Designing an antibody against a Zunongwangia carbon-nitrogen hydrolase family protein

The target is a carbon-nitrogen hydrolase family protein from Zunongwangia: MKIALAQLQSESGNIKANMAKHLDFITKAAKDKADFIVFPELSLTNYEPNLAKDLAFDENDGRLEIFKDYSAKYKIAIGLGLPLKMGNQIHIAMVIFKPKSNIQYYFKQYLHEDEVPFFSA

The starting antibody Fv, with heavy (H:) and light (L:) chains each numbered sequentially: VH: QVQLVESGPGLVQPSQSLSITCTVSGFSLSSAKIHWVRQSPGKGLEWLGVIYSGGFTLYNAAFISRLSITKDNSKSQVFFKMNSLQPNDTAVYYCDRLRDPDDDDDYWGQGTLVTVSA VL: DVLMTQSPLSLPVSLGDQASISCRSSQTFPPELLDNAIEWYLQKPGQSPKLLIYKLSNRYYGVPDRFSGSGSGTDFTLKISRVEAEDLGVYYCFQGLFPPLTFGGGTKLEIK

Co-folded model of the target and the binder:
Amino acid sequence: MKIALAQLQSESGNIKANMAKHLDFITKAAKDKADFIVFPELSLTNYEPNLAKDLAFDENDGRLEIFKDYSAKYKIAIGLGLPLKMGNQIHIAMVIFKPKSNIQYYFKQYLHEDEVPFFSA
Amino acid sequence: QVQLVESGPGLVQPSQSLSITCTVSGFSLSSAKIHWVRQSPGKGLEWLGVIYSGGFTLYNAAFISRLSITKDNSKSQVFFKMNSLQPNDTAVYYCDRLRDPDDDDDYWGQGTLVTVSA
Amino acid sequence: DVLMTQSPLSLPVSLGDQASISCRSSQTFPPELLDNAIEWYLQKPGQSPKLLIYKLSNRYYGVPDRFSGSGSGTDFTLKISRVEAEDLGVYYCFQGLFPPLTFGGGTKLEIK
């Protein structure tokens, strides 16, 4: 397994520009035969807590479709960061795209995702 | 039956803008991406860009400064606008669905000829 | 950009001949991605292009088995085992992997 770690510098709040940067990194990683590319936390928006409500993505947000397409096209797994709105809460999420798979969402380790399901029951 | 139909002005004066409407039927724009391709005697087939079902656009860098693709899902229409046309922009313009790993379908419109007068 | 160069530009044939059309890319594709990269189109006079071959070698719906695609590295080939009149037109190779998506310049298959 070859893993690319993207050192992307996000533009504050500029989702469209940041998406374009992600696509360029993914294309380069595919040319280098990477199996997985991982982007920094909140890579689609930069760290913008004051703007999180305005910048948040919804579950199955249509803007994420292109990453699903790139993952399938390049046979590469993609891990990227975004603020995710779930009901009335906004989470810091890692989103995982795998070839021909449903989009997977993981919340920041601070919440200890593996531990929480047993207490929220 | 899937269909894409391009509707454009036919004749454009130099330096003017081109607007083409692609009207689709037999599928939903909310579940498909639409590409634009043109064909000219001098440059053959050129891919211009794509609009994804969620509205994100990707443009050929050679055209990005003067090209805008938008859509209205409720009208089943995709809008192509290109500024600053010159005679070498004379071409047949197509909207299409291109086959790829996430779309098994390949459908092209009949194309619309756009002539930029010399 | 990935440049796709076709040869020959014109391929005169007799009906029943074998035909072979070449396409060369300016860059290699990762071998594991070739099946997502290379496609072939046929454009008959007065028509829009129609997909013939996808994933390098797979025939699209309704395409006769006399059409076959192959290739590796930067060199790709479309073969027609027995040319029929309905096969005449212009053939384009296409790479759909790396934006901008690019077509070859075309090969006209025509009667001698």

Every structure and effect described here comes from computation, with nothing measured in a laboratory.

What happens when H:Gly54 to Pro stiffens CDR-H2?

Prediction: The mutation is harmless, and the starting design remains the running best. The glycine backbone hydrogen-bonds to target Glu65, whereas the proline backbone bonds to target Lys16 in a different pose. A similar outcome can therefore hide another way of docking.

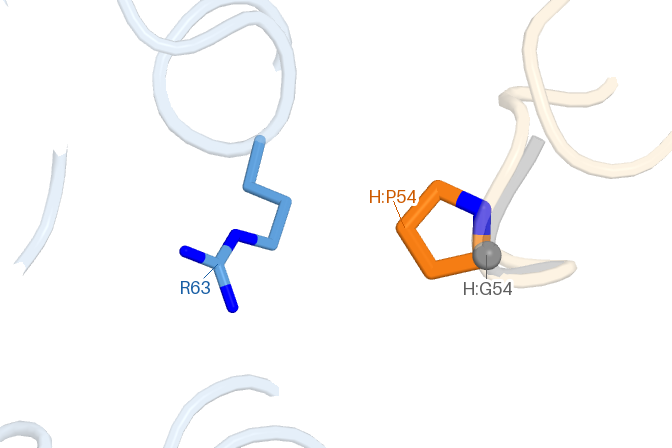
H:Gly54 to Pro near target Arg63, with the old binder laid onto the new pose; old side chains are gray, new ones orange and target residues blue. In every panel, a dashed line is a polar contact in that particular model; the text follows the consensus of the predictions, so the two can differ.

How does a design with H:Ser53 to Asp, L:Pro31 to Ala and L:Leu97 to Arg fare?

Prediction: The modelled interface deteriorates sharply, and no reliable pose emerges. H:Ser53 normally hydrogen-bonds to target Glu65, while L:Leu97 rests against target Lys73 and Tyr74. Both replacements could bring like charges together, though neither is tested alone. L:Pro31 only grazes the target.

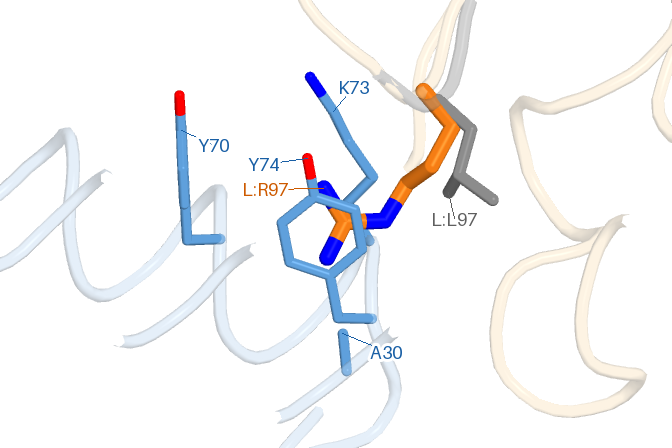
L:Leu97 to Arg laid onto the earlier pose, with target Ala30, Tyr70, Lys73 and Tyr74.

What about H:Tyr52 to Arg, L:Pro31 to Asp, L:Glu32 to Arg and L:Phe98 to Ile?

Prediction: The set is very harmful, leaving the docking uncertain. It removes the H:Tyr52 ring, which lies against target Glu65, Ile66 and Asp69, and the L:Phe98 ring, which covers target Thr27, Lys31 and Tyr74. It also puts a positive charge where the L:Glu32 backbone bonds to target Lys75. Any of these might contribute.

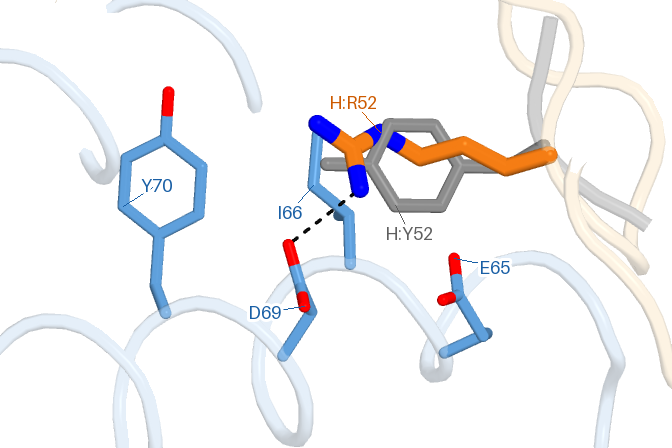
H:Tyr52 to Arg, with target Glu65, Ile66, Asp69 and Tyr70.

What does H:Ser53 to Tyr do alone?

Prediction: It is computed to be neutral, and the running best stands. The ring packs against target Glu65 in place of the serine's hydrogen bonds. H:Gly54 also loses its bond to that glutamate, and H:Pro101 its contact with target Ala72. New packing may roughly offset these losses.

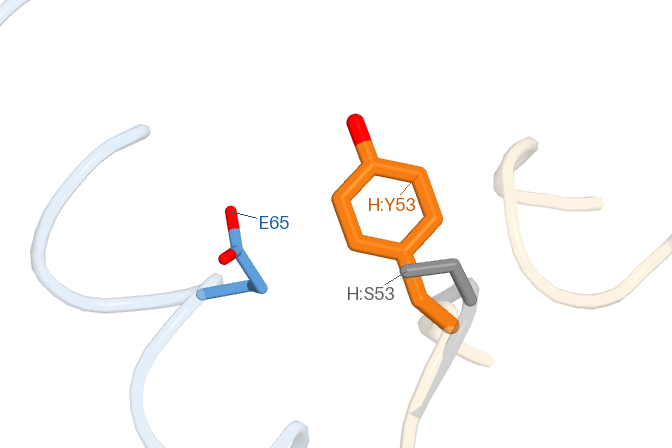
H:Ser53 to Tyr beside target Glu65.

How does the complex respond to H:Ser53 to Asp, H:Asp102 to Glu, L:Asp35 to Tyr and L:Asn36 to Ile?

Prediction: They strongly destabilize it, and the model finds no convincing arrangement. In CDR-L1, the mutations remove the side chains that form a salt bridge to target Lys75 and a hydrogen bond to the backbone of target Lys73. The heavy chain adds an acid near target Glu65 and keeps one near target Asp69, so repulsion may compound the loss.

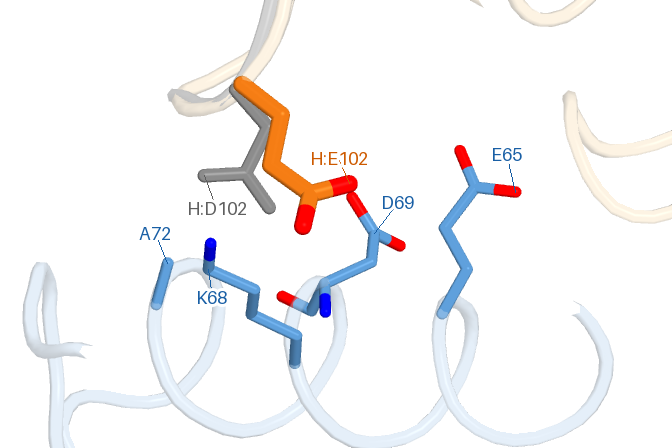
H:Asp102 to Glu laid onto the earlier pose, with target Glu65, Lys68, Asp69 and Ala72.

Where do H:Tyr52 to Glu, H:Ser53 to Asp, L:Gly96 to Arg and L:Leu97 to Pro lead?

Prediction: The design is highly unfavorable and lacks a dependable pose. In the earlier pose, the new acids would face target Glu65 and Asp69, and the arginine would sit near target Lys73. Proline could also distort CDR-L3, where the L:Leu97 backbone bonds to target Tyr74.

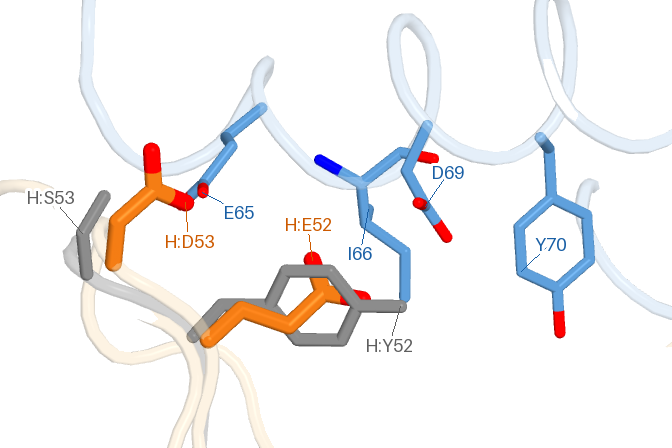
H:Tyr52 to Glu and H:Ser53 to Asp laid onto the earlier pose, with target Glu65, Ile66, Asp69 and Tyr70.

What follows from H:Tyr52 to Gly, H:Gly54 to Ala, H:Asp102 to Glu and L:Leu97 to Ile?

Prediction: The modelled interface deteriorates greatly. The antibody adopts another pose, where the mutated residues at most brush target residues such as Leu5 and Gln7. Losing the tyrosine's packing and its hydrogen bond to target Asp69 is a plausible cause, but the other mutations may share the blame.

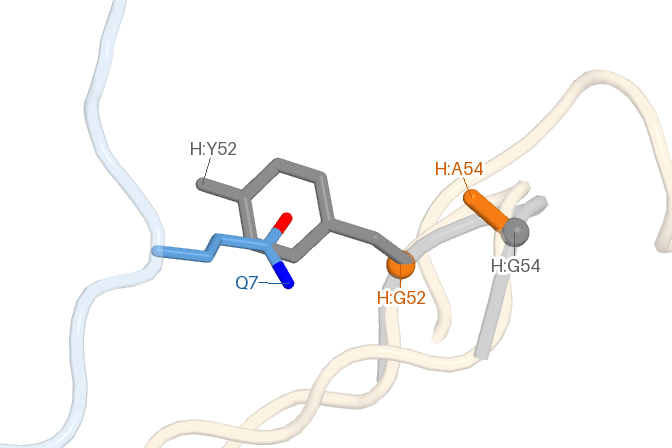
H:Tyr52 to Gly and H:Gly54 to Ala near target Gln7, with the old binder laid onto the new pose.

What is the effect of H:Ser53 to Arg, H:Pro101 to Arg and L:Leu97 to Ala?

Prediction: Together they are severely harmful, with no trustworthy docking. Arginine might complement target Glu65, but the design also gives up the proline resting on target Ala72 and shortens the leucine covering target Lys73 and Tyr74. A possible charge match does not rescue this combination.

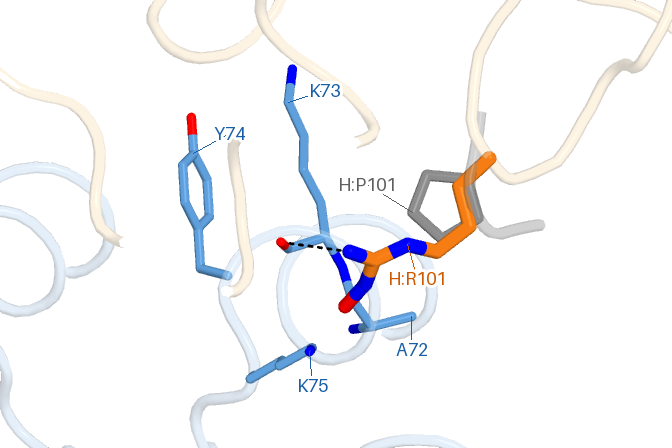
H:Pro101 to Arg, with target Ala72, Lys73, Tyr74 and Lys75.

Does H:Lys33 to Arg, in CDR-H1, make a difference?

Prediction: It is helpful, and this design becomes the running best. Lysine forms a salt bridge with target Asp69. Arginine keeps that bridge, packs against the same residue and also pairs with target Glu65. Its broad guanidinium group probably suits these acids, which lie a helical turn apart.

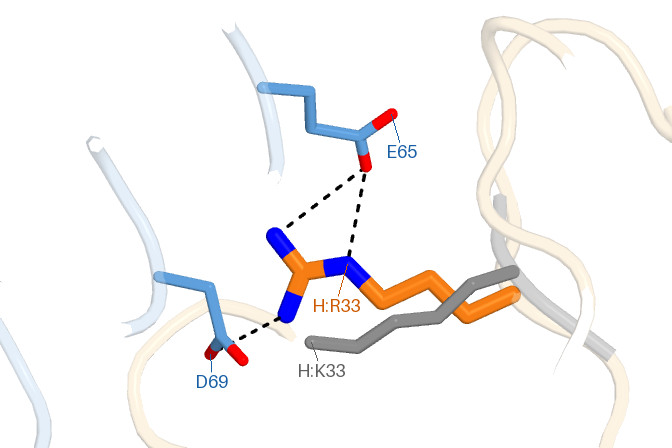
H:Lys33 to Arg, with target Glu65 and Asp69.

With H:Arg33 carried forward, what do H:Asp102 to Tyr, H:Asp103 to Ser and L:Phe98 to Tyr bring?

Prediction: The modelled interface improves, and all three join the running best. H:Asp102 sits close to the like charge of target Asp69, whereas tyrosine packs against target Lys68, Ala72 and Lys100. The neighboring H:Pro101 gains a backbone hydrogen bond to that Lys100. Position H:103 has no lasting contact either way, and L:Tyr98 keeps target Lys31 and Tyr74 but loses Thr27. Trading repulsion for packing in CDR-H3 is the likeliest explanation, although it is not isolated.

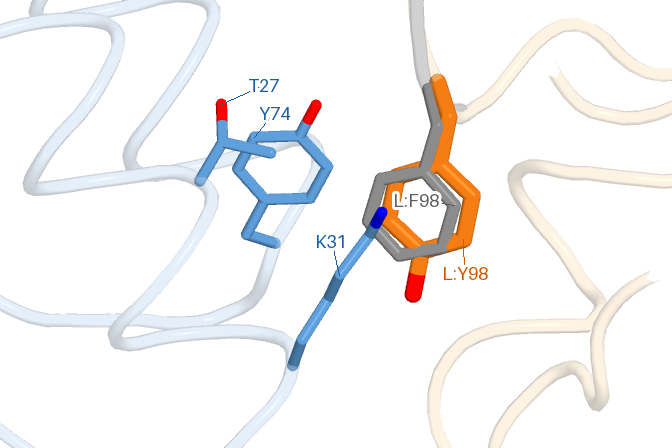
L:Phe98 to Tyr, with target Thr27, Lys31 and Tyr74.

How do H:Arg33 to Lys, H:Tyr52 to Lys, H:Ser53 to Tyr and L:Leu97 to Tyr work together?

Prediction: They are computed to be very unfavorable, and the pose becomes unreliable. The first undoes an earlier gain, while H:Tyr53 was tolerated alone. Lysine may be a poor substitute for the H:Tyr52 ring against target Ile66, and tyrosine may crowd the leucine's place beside target Lys73 and Tyr74.

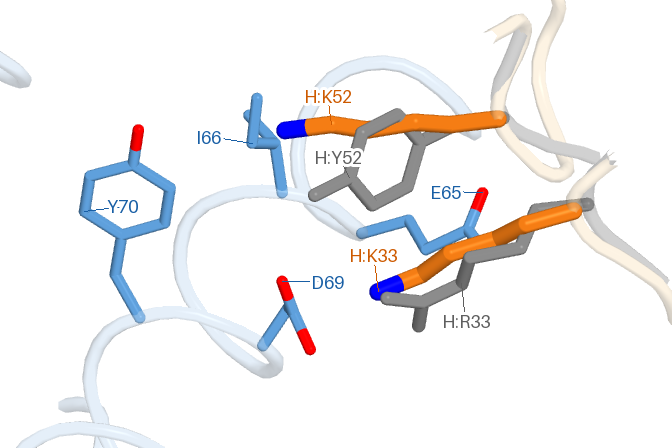
H:Tyr52 to Lys and H:Arg33 to Lys laid onto the earlier pose, with target Glu65, Ile66, Asp69 and Tyr70.

What comes of H:Phe56 to Tyr, L:Pro31 to Glu and L:Leu33 to Asn?

Prediction: The set is harmless but is not carried forward. H:Tyr56 covers target Met19, Leu23 and Ile66 just as phenylalanine does, and position L:31 makes no steady contact. L:Asn33 retains the leucine's packing on target Tyr74 but not on Lys75, while L:Leu97 gains a backbone hydrogen bond to target Lys73. These small shifts may cancel.

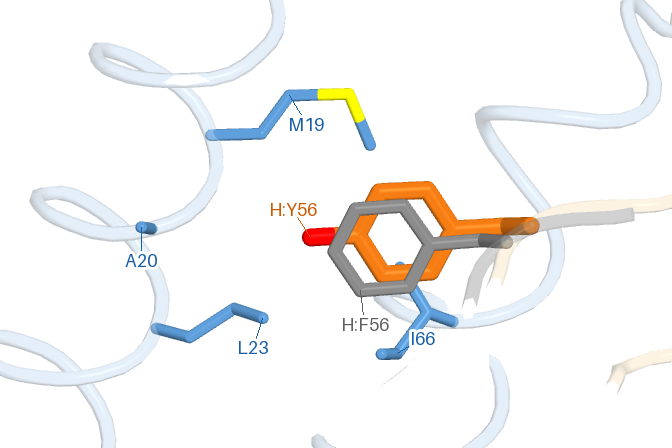
H:Phe56 to Tyr, with target Met19, Ala20, Leu23 and Ile66.

How does the antibody take H:Gly54 to His, L:Asn36 to Glu, L:Leu97 to Met and L:Pro99 to Trp?

Prediction: The mutations greatly destabilize the complex, and no clear pose remains. Histidine adds bulk where the glycine backbone meets target Glu65, and glutamate cannot donate the asparagine's hydrogen bond to the backbone of target Lys73. Tryptophan, beside the altered leucine, may overfill a spot where proline only skims target Tyr70, Lys73 and Tyr74.

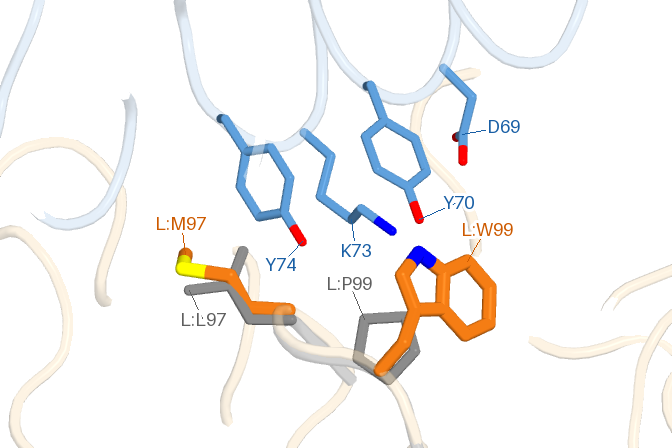
L:Pro99 to Trp and L:Leu97 to Met laid onto the earlier pose, with target Asp69, Tyr70, Lys73 and Tyr74.

What results from H:Ser53 to Gly, H:Phe56 to Tyr, L:Leu33 to Asn and L:Asn58 to Glu?

Prediction: The combination is favorable and becomes the running best. H:Tyr56 and L:Asn33 behave as before, and L:Leu97 again gains its bond to target Lys73. H:Gly53 keeps only the backbone bond to target Glu65, H:Arg33 loses its bridge to that residue, and L:Glu58 has no stable contact. Since the tyrosine and asparagine appeared in a neutral design, the difference may lie with H:Gly53, L:Glu58 or keeping L:Pro31. The contacts do not explain the gain.

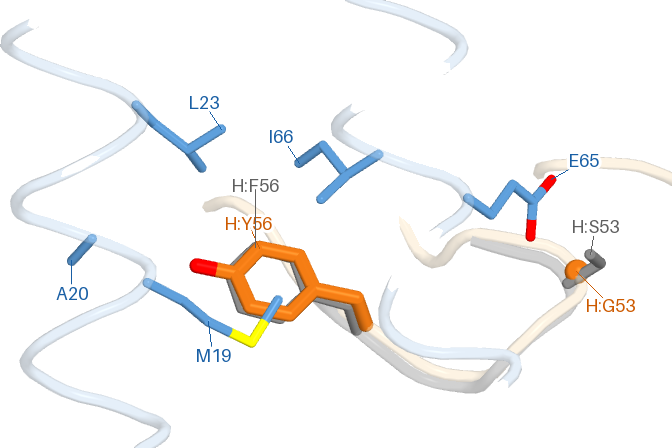
H:Phe56 to Tyr and H:Ser53 to Gly, with target Met19, Ala20, Leu23, Glu65 and Ile66.

This design is the best overall, with a confidently modelled interface that is predicted to be far better than the starting one: VH: QVQLVESGPGLVQPSQSLSITCTVSGFSLSSARIHWVRQSPGKGLEWLGVIYGGGYTLYNAAFISRLSITKDNSKSQVFFKMNSLQPNDTAVYYCDRLRDPYSDDDYWGQGTLVTVSA VL: DVLMTQSPLSLPVSLGDQASISCRSSQTFPPENLDNAIEWYLQKPGQSPKLLIYKLSERYYGVPDRFSGSGSGTDFTLKISRVEAEDLGVYYCFQGLYPPLTFGGGTKLEIK

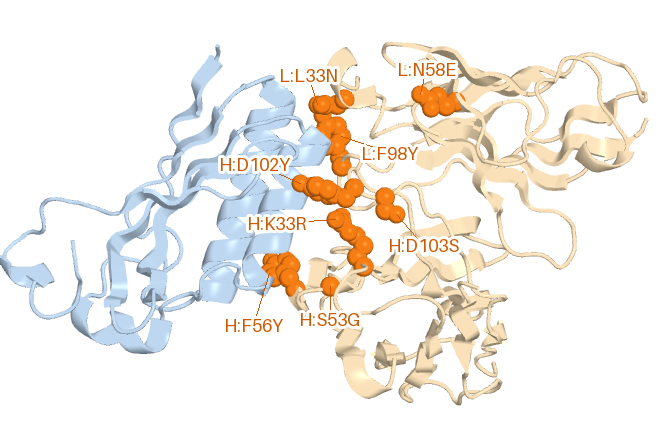
The final complex, with the target pale blue, the binder pale orange and side chains that differ from the start as orange spheres.

The predictions favor a heavy chain that meets target Glu65 and Asp69 with arginine at H:33, tyrosine at H:52 and backbone hydrogen bonds from glycines at H:53 and H:54. An aromatic ring at H:56 covers the hydrophobic patch of target Met19, Leu23 and Ile66. H:Pro101 and H:Tyr102 pack around target Ala72 and Lys100.

On the light chain, they favor leucine at L:97 against target Lys73 and Tyr74, and an aromatic at L:98 over target Thr27, Lys31 and Tyr74. L:Asp35 supplies an acid for target Lys75, and L:Asn36 a donor for the backbone of target Lys73.

They argue against adding acids near target Glu65 and Asp69, adding positive charge beside target Lys73 and Lys75, or replacing H:Tyr52 or L:Leu97. These warnings all come from combined mutations, so they mark risks without proving any single substitution harmful.